# Refining a nanobody against a putative anti-sigma factor

The target is a putative anti-sigma regulatory factor, a serine/threonine protein kinase from Thermomonosporaceae.

Target sequence: MSWIPLGARTVPADPACVRPVRRWLAGLLAGRSPCVREITDDAVLLLSETLTNAVRYGSGPTVTCSVALLPDALHIEVTNRAGATLPHFVHDADAEHGRGLPILDALARAWGYRVLLQDHLSVWCEIETGRGR

Starting nanobody, numbered sequentially rather than by an antibody scheme: QVKLEESGGGLVQAGRSLRLSCAASEHIESLYGMGWFRQAPGKERESVAVINILADVTSYADSVKGRFTISRDNAKKTLYLQMNSLKPEDTAVYYCAAPRLPSEDYDSWGQGTQVTVSS

Modelled complex:
Amino acid sequence: MSWIPLGARTVPADPACVRPVRRWLAGLLAGRSPCVREITDDAVLLLSETLTNAVRYGSGPTVTCSVALLPDALHIEVTNRAGATLPHFVHDADAEHGRGLPILDALARAWGYRVLLQDHLSVWCEIETGRGR
Amino acid sequence: QVKLEESGGGLVQAGRSLRLSCAASEHIESLYGMGWFRQAPGKERESVAVINILADVTSYADSVKGRFTISRDNAKKTLYLQMNSLKPEDTAVYYCAAPRLPSEDYDSWGQGTQVTVSS
């Protein structure tokens, strides 16, 4: 299994940073294969919603967005310090089944989260890159 | 599966330092994450320090913050744990581990290295 990091970007935990992060991701994917470029709009939407949720529910001054390529999917992840209350979908849902944000259920082939020592929360999702059949 | 091998444990006096090493069979930068764990006699295994390699984010247990530092050397395929100001409560077998994917499970583990801190 090939896991290829594409990049990571740390930004202030501020809703104003969502637009620059969207542009960063779009630029990152523009240099990739057509299969990856096809899903750019979905990827940007998923990252935007996940980042917004992390800013809303998390704590600390920053959020890190990170992206990696799997053989048949794009992995998108948002990491920040955990807040006083965990995100709603974290409390309600099995990490593997997606009872969280509706957009994760609609666009991601899989998603989940990791709690790192009750200190940080990483929320990740995967988008299939078009080798399904 | 990545193979992991710890080294650097030993017997030290309280207040001293040790550095643990975890040699990996694969390039660390191609792993999602890694971590250091410990198990004292009669206790459950606990996380000590973890790194999300993709995000380059580290997390530490409260009991070791400010004293322990996780780091890596990609060229040597090695994860380190620098342990300063050691206390008798740090006595444990220390393990390194890696998750295969972003799931919750750490499914690759080393054999462990004993750290004993005397008063």
């Amino acid at each position: 299994m090939s896991w290829i990091p594409l990049g990571a970007r740390t930004v202030p935990a501020d809703p104003a940073c969502v637009r620059p992060v969207r542009r960063w991701l779009a630029g990152l994917l523009a240099g990739r294969s057509p299969c990856v470029r096809e899903i750019t709009d979905d990827a940007v939407l998923l990252l935007s919603e996940t980042l917004t949720n992390a800013v809303r529910y998390g704590s600390g001054p920053t959020v890190t967005c990170s992206v990696a390529l799997l053989p048949d999917a794009l992995h998108i992840e948002v990491t920040n310090r955990a807040g006083a209350t965990l995100p709603h979908f974290v409390h309600d849902a099995d990490a593997e089944h997606g009872r969280g944000l509706p957009i994760l259920d609609a666009l991601a082939r899989a998603w989940g989260y990791r709690v790192l020592l009750q200190d940080h929360l990483s929320v990740w999702c995967e988008i299939e890159t078009g080798r399904g059949r | 599966q990545v193979k992991l091998e710890e080294s650097g444990g030993g017997l030290v006096q309280a207040g001293r330092s040790l550095r643990l090493s975890c040699a990996a069979s694969e390039h660390i930068e191609s792993l999602y994450g890694m971590g250091w764990f410990r198990q004292a006699p009669g206790k459950e295994r606990e996380s000590v320090a973890v790194i999300n390699i993709l995000a380059d984010v580290t997390s530490y247990a409260d009991s070791v913050k400010g004293r322990f530092t996780i780091s890596r050397d990609n060229a040597k395929k090695t994860l380190y744990l620098q342990m300063n100001s050691l206390k008798p409560e740090d006595t444990a077998v220390y393990y390194c581990a890696a998750p295969r994917l972003p799931s919750e499970d750490y499914d690759s583990w080393g054999q462990g290295t004993q750290v004993t801190v005397s008063s």

None of these binders has been made or tested; every structure and binding effect is a prediction.

Design 1. L54M/P102L, in CDR2 and CDR3, makes predicted binding much weaker. In the starting nanobody, L54 rests against the target's W3, P5, S66 and A68, while P102 meets the target's W3, H75 and W124. Both replacements are hydrophobic but more flexible, so shape may matter here. The model cannot place the new binder reliably, and the starting design remains the current lead.

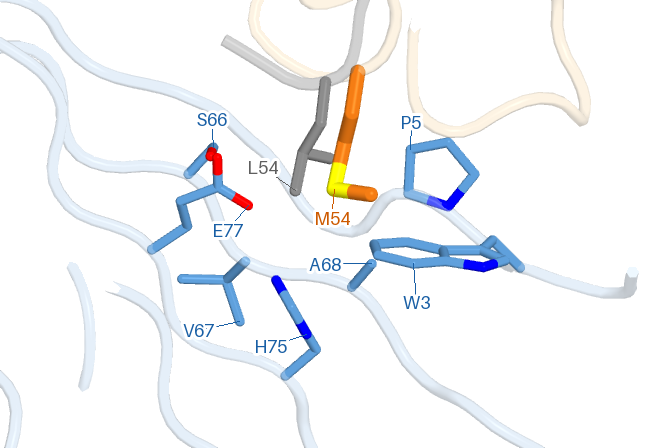
L54M beside target W3, P5, S66 and A68, with the old side chain gray, the new one orange and target residues blue. Dashes in these pictures mark polar contacts in a single prediction; a bond that most other predictions lack is treated as absent in the text.

Design 2. With L54V alone, the predicted effect is strongly negative. Again no dependable binding arrangement emerges. Valine is a carbon shorter than leucine and branches next to the backbone, so it may fit poorly against the target's P5 and S66.

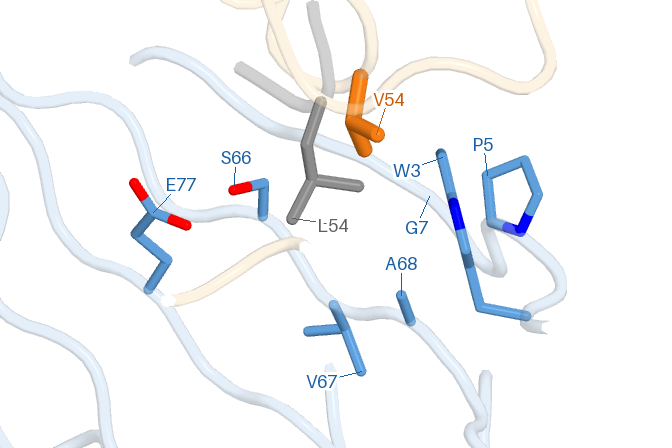
L54V near target W3, P5, S66 and A68.

Design 3. N52L, in CDR2, is expected to help. The asparagine's hydrogen bonds to the target's E77 and S122 give way to leucine packing against target L116, while binder L54 shifts from target A68 to A8. A polar group must shed water to enter an interface, so a hydrophobic contact may be the better bargain here. This design becomes the current lead.

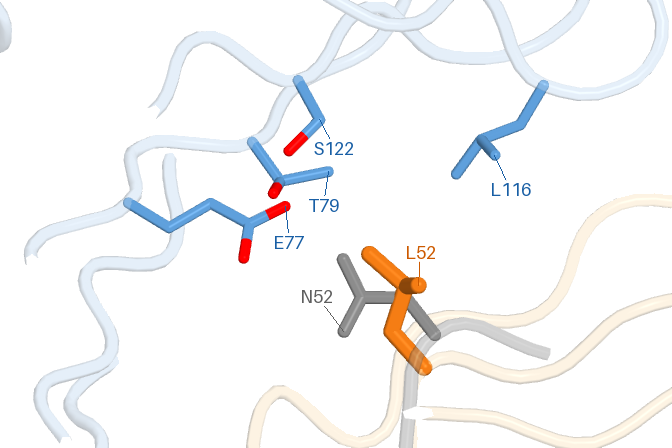
N52L among target E77, T79, L116 and S122.

Design 4. Y32N/D105S, in CDR1 and CDR3, leaves the nanobody much less likely to bind, by the model. Its Y32 lies against target W3 and E77 and hydrogen-bonds to E77. Asparagine keeps that bond and adds a backbone hydrogen bond with target R114, but loses the ring's packing. Binder D105 only grazes R114, and serine finds no lasting partner. Elsewhere, binder S59 loses its bond to target H120. Either substitution could be responsible, and neither is kept.

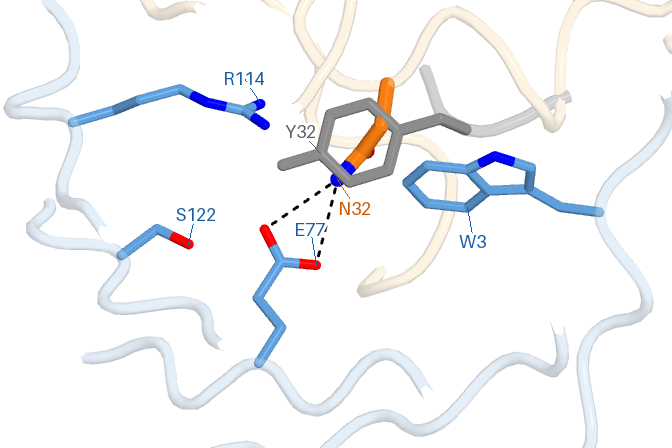
Y32N with target W3, E77 and R114.

Design 5. Y32N/P102Q is expected to hurt badly. The nanobody docks differently: its N32 lies along target P5, L6 and G7, bonding to the L6 backbone, and its Q102 merely brushes target R32. Both original side chains lean on target W3, so replacing them together probably removes much of what orients the binder.

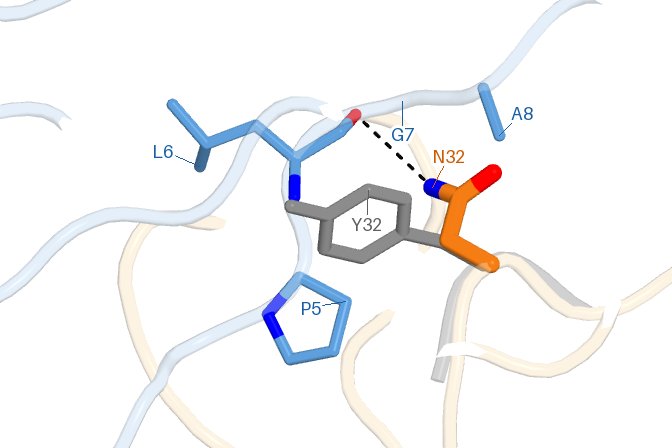
Y32N near target P5, L6, G7 and A8, with the old binder laid onto the new pose.

Design 6. V57I, in CDR2, leaves predicted binding about the same. Isoleucine preserves valine's contacts with the target's T79 and H120 and also reaches T64. There seems to be room for the extra carbon but little reward for it, so the current lead keeps valine.

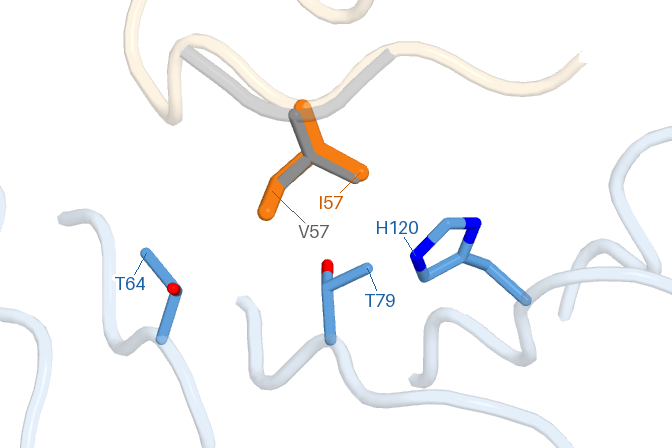
V57I beside target T64, T79 and H120.

Design 7. For V57F/S59K, both in CDR2, predicted binding is far weaker. Binder S59 nestles among target L116, L117 and D119 and hydrogen-bonds to H120, which binder V57 also touches. A long lysine and a bulky ring may overcrowd this patch, though there is no trustworthy modelled complex in which to check that.

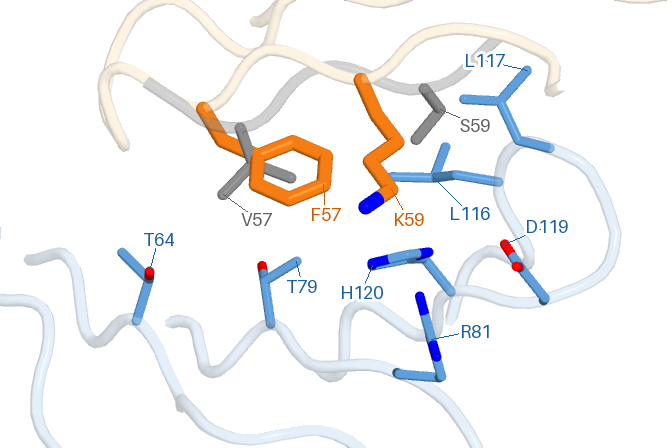
V57F and S59K with target T79, L116, L117, D119 and H120.

Design 8. L31M/T58K, in CDR1 and CDR2, has a positive predicted effect. The contacts do not explain it: before and after, binder position 31 only skims target W3, and position 58 skims target D119 and H120. Lysine might feel a longer-range attraction to the acidic D119, but no salt bridge appears. Both substitutions join N52L in the current lead.

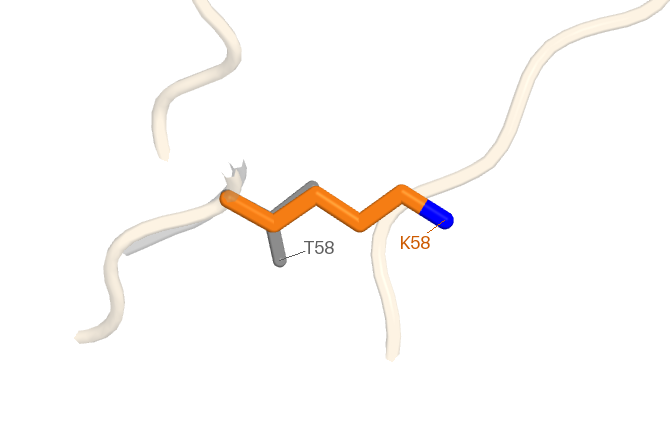
T58K, with no target residue close enough to be drawn.

Design 9. M31L restores the original leucine, and the predicted effect is neutral. Either side chain makes only glancing contact with target W3. Since this design retains K58 and fares about as well, T58K is the likelier source of the previous gain. The current lead keeps M31.

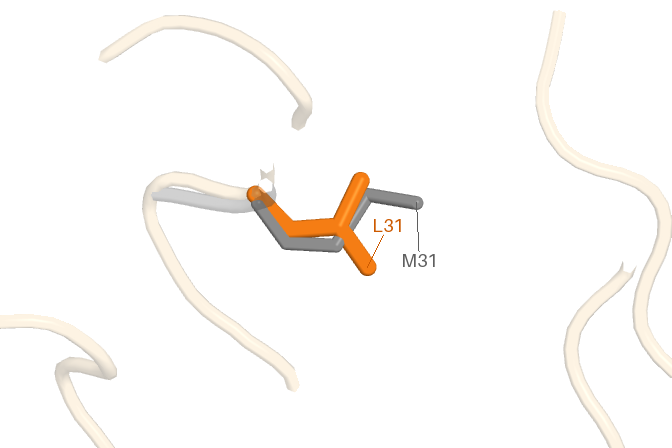
M31L, with no target residue near enough to show.

Design 10. Y32R/S59K/L101F/S103R, spanning all three CDRs, makes binding much less likely, by the model. In the current lead, Y32 hydrogen-bonds to target E77 and R114, S59 bonds to target H120, L101 lies against target S2 and W3, and S103 has no regular partner. The variant settles into no convincing position. Added positive charge could repel target R114, or lost contacts could be to blame; the four changes cannot be separated.

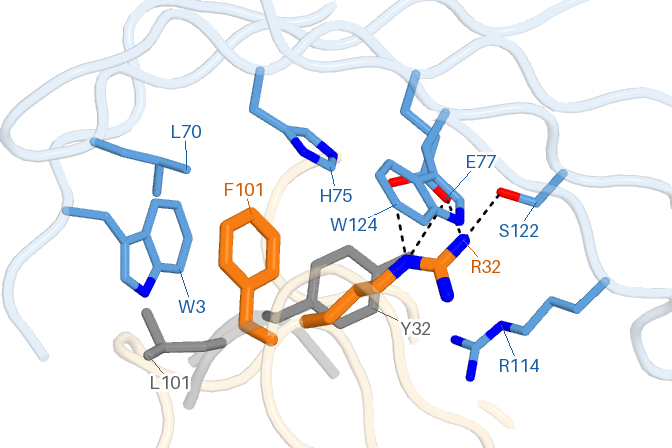
Y32R and L101F with target W3, L70, E77 and R114.

Design 11. The CDR2 pair L54V/K58P has a strongly negative predicted effect. Binder L54 covers target P5, G7, A8 and S66, whereas valine gives up G7 and A8 and touches W3 instead. Proline removes the charge and faint contacts of binder K58 and may distort the backbone. Valine already fares poorly alone in design 2, so it could account for much of this loss.

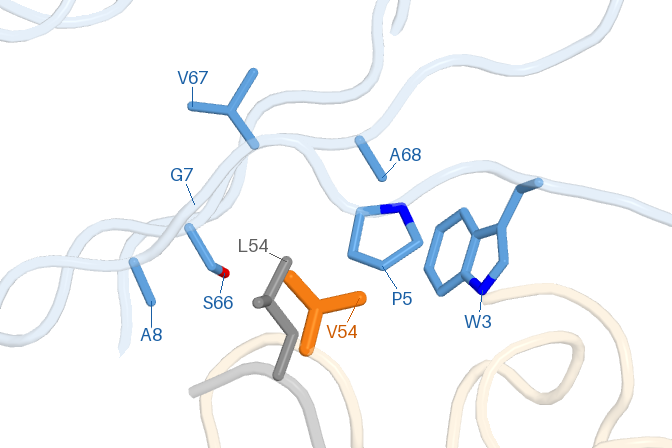
L54V beside target W3, P5, G7, A8 and S66.

Design 12. With L54I/S59T, predicted binding is weaker. Isoleucine trades target G7 and A8 for W3 and A68. Threonine bonds to the backbone of target L117 in place of H120 and loses contact with L116 and D119. New CDR3 contacts with target W124 do not make up the difference. Both replacements branch next to the backbone, which may be awkward on this closely fitted surface.

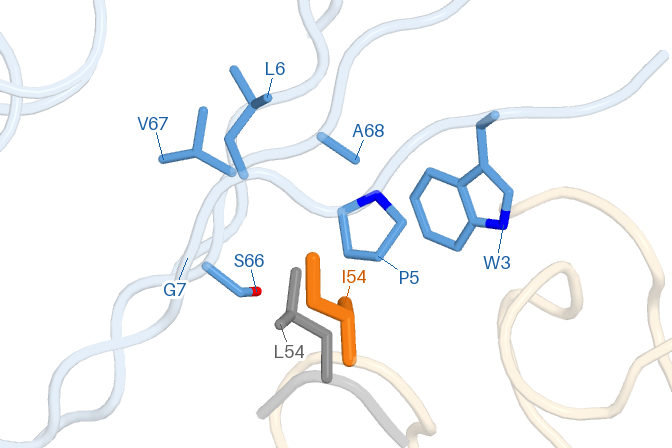
L54I near target W3, P5, G7, S66 and A68.

Design 13. M31L/P102G is expected to hurt considerably. Binder P102 presses against target W3 and H75 and makes a backbone hydrogen bond with R114; glycine retains only a fleeting touch on R114. Because M31L is neutral alone, P102G is the probable cause. Glycine has no side chain to pack and probably loosens a loop that proline stiffens.

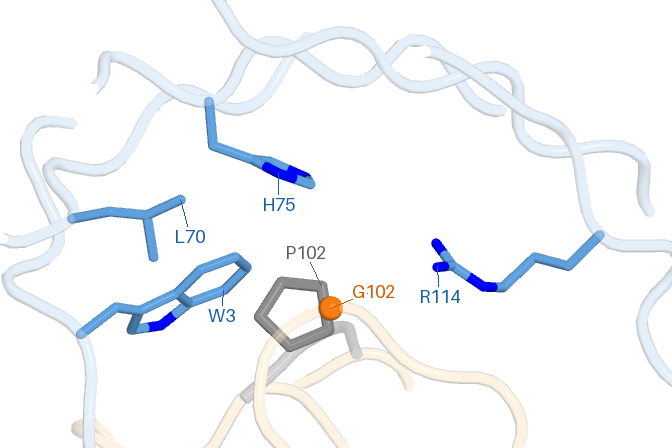
P102G with target W3, L70, H75 and R114.

Design 14. M31L/G33E/A55G/P99Q makes predicted binding stronger. In CDR1, G33 has no lasting target contact, but glutamate forms a salt bridge with target R114. The binder's other new residues make only light contact: L31 with target W3, G55 with target A8, T10, T64 and S66, and Q99 with R114. Meanwhile, binder P102 loses its backbone bond with R114, and binder V50 leaves target L116. The new charge pair is the most plausible benefit, although no design isolates it. All four substitutions enter the current lead.

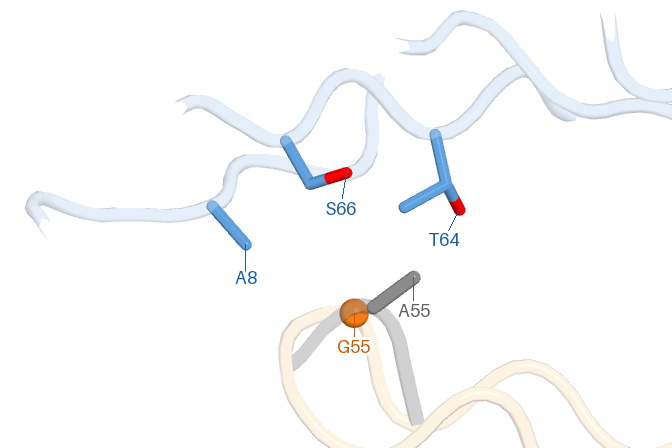
A55G near target A8, T64 and S66.

Design 15. By the model, L31I/V50T/L54Q/G55F is far less likely to bind. No reliable complex emerges, leaving the old contacts as the only guide. Binder V50 meets target L117, and binder L54 covers target P5, G7, A8 and S66; both become more polar. Phenylalanine also adds bulk at binder position 55, close to the target's strands. Any of these CDR2 changes could spoil the fit.

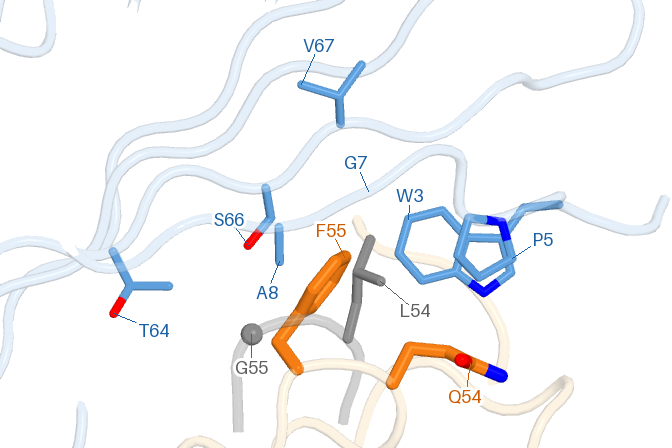
L54Q and G55F with target P5, G7, A8, T64 and S66.

Design 16. S59N alone has a large negative predicted effect. Asparagine still hydrogen-bonds to target H120 and adds a bond to the L117 backbone, but no longer packs against L116 or D119. Nearby, binder L52 loses target L116, and binder V57 loses target T79 and H120. The larger side chain seems to gain its hydrogen bond at the expense of its neighbours' packing.

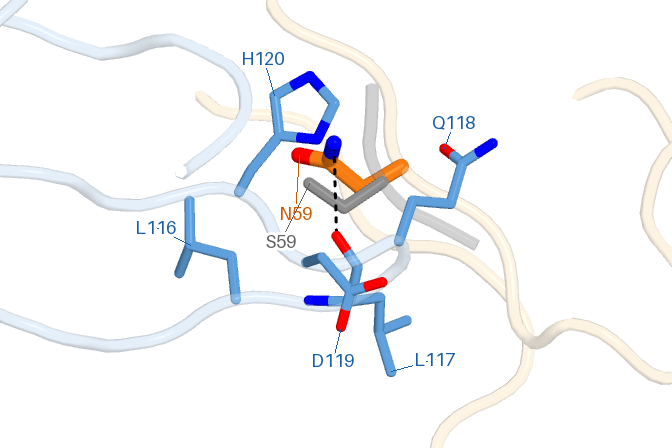
S59N beside target L116, L117, Q118, D119 and H120.

Design 17. With L54K, predicted binding is much weaker. Lysine touches the same target residues as leucine, P5, G7, A8 and S66, so the contacts alone give no explanation. A likely cost is holding a charged group against an uncharged, largely nonpolar patch.

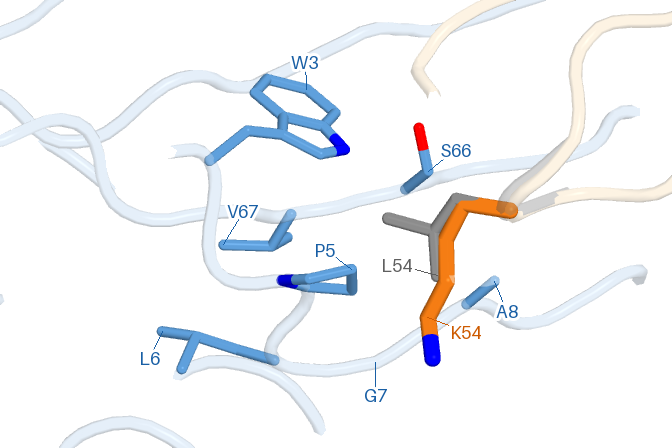
L54K among target P5, G7, A8 and S66.

Design 18. Y32A/L101F is expected to hurt. Alanine still touches target W3 but gives up tyrosine's hydrogen bonds to E77 and R114. Phenylalanine keeps leucine's contacts with target M1 and W3 and adds S2 and L70. That broader CDR3 contact may offset some of the loss in CDR1, but neither substitution is tried alone, and neither is kept.

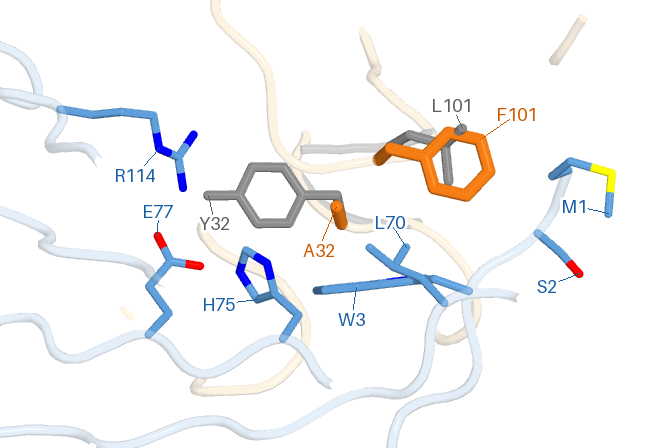
Y32A and L101F with target M1, S2, W3, L70, E77 and R114.

The best design overall is design 14, whose predicted binding is much stronger than the starting nanobody's and whose interface is modelled with confidence. It carries G33E/N52L/A55G/T58K/P99Q, with position 31 back at leucine.

Final sequence: QVKLEESGGGLVQAGRSLRLSCAASEHIESLYEMGWFRQAPGKERESVAVILILGDVKSYADSVKGRFTISRDNAKKTLYLQMNSLKPEDTAVYYCAAQRLPSEDYDSWGQGTQVTVSS

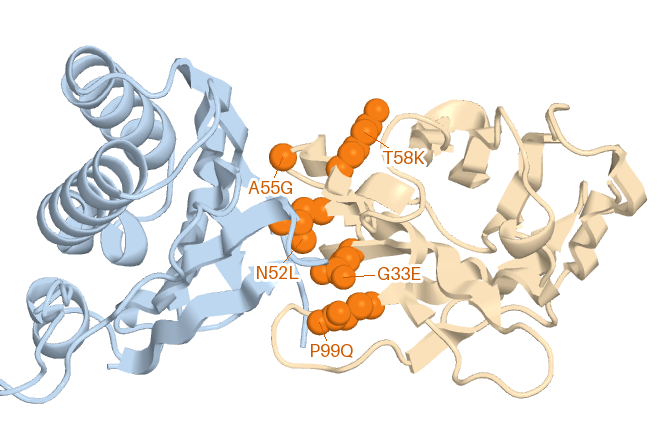
The whole final complex, with the target pale blue, the binder pale orange and side chains that differ from the start as orange spheres.

Against this target, the predictions favor a closely fitted, largely hydrophobic CDR2. Leucine at binder position 52, against target T79 and L116, is preferred to a hydrogen-bonding asparagine. Position 54 favors leucine over target P5, G7, A8 and S66: valine and lysine each hurt predicted binding alone, and designs containing methionine, isoleucine or glutamine there also fall behind. Binder position 57 accepts valine or isoleucine, while position 59 favors a small serine that bonds to target H120 without disturbing its neighbours. Lysine at binder position 58 appears useful despite little direct contact.

In CDR1 and CDR3, the predictions favor rings and nonpolar side chains around target W3, supplied by binder Y32, L101 and P102. The tyrosine also bonds to target E77 and R114, and glutamate at binder position 33 gives R114 an opposite charge, though its benefit is seen only alongside A55G and P99Q. Binder position 31 takes leucine or methionine about equally well.

The changes to avoid, on these predictions, are removing the rings at binder positions 32 and 102, enlarging S59, and putting charge or branching near the backbone at position 54. An extra contact or hydrogen bond is not expected to help much if it costs the packing already in place.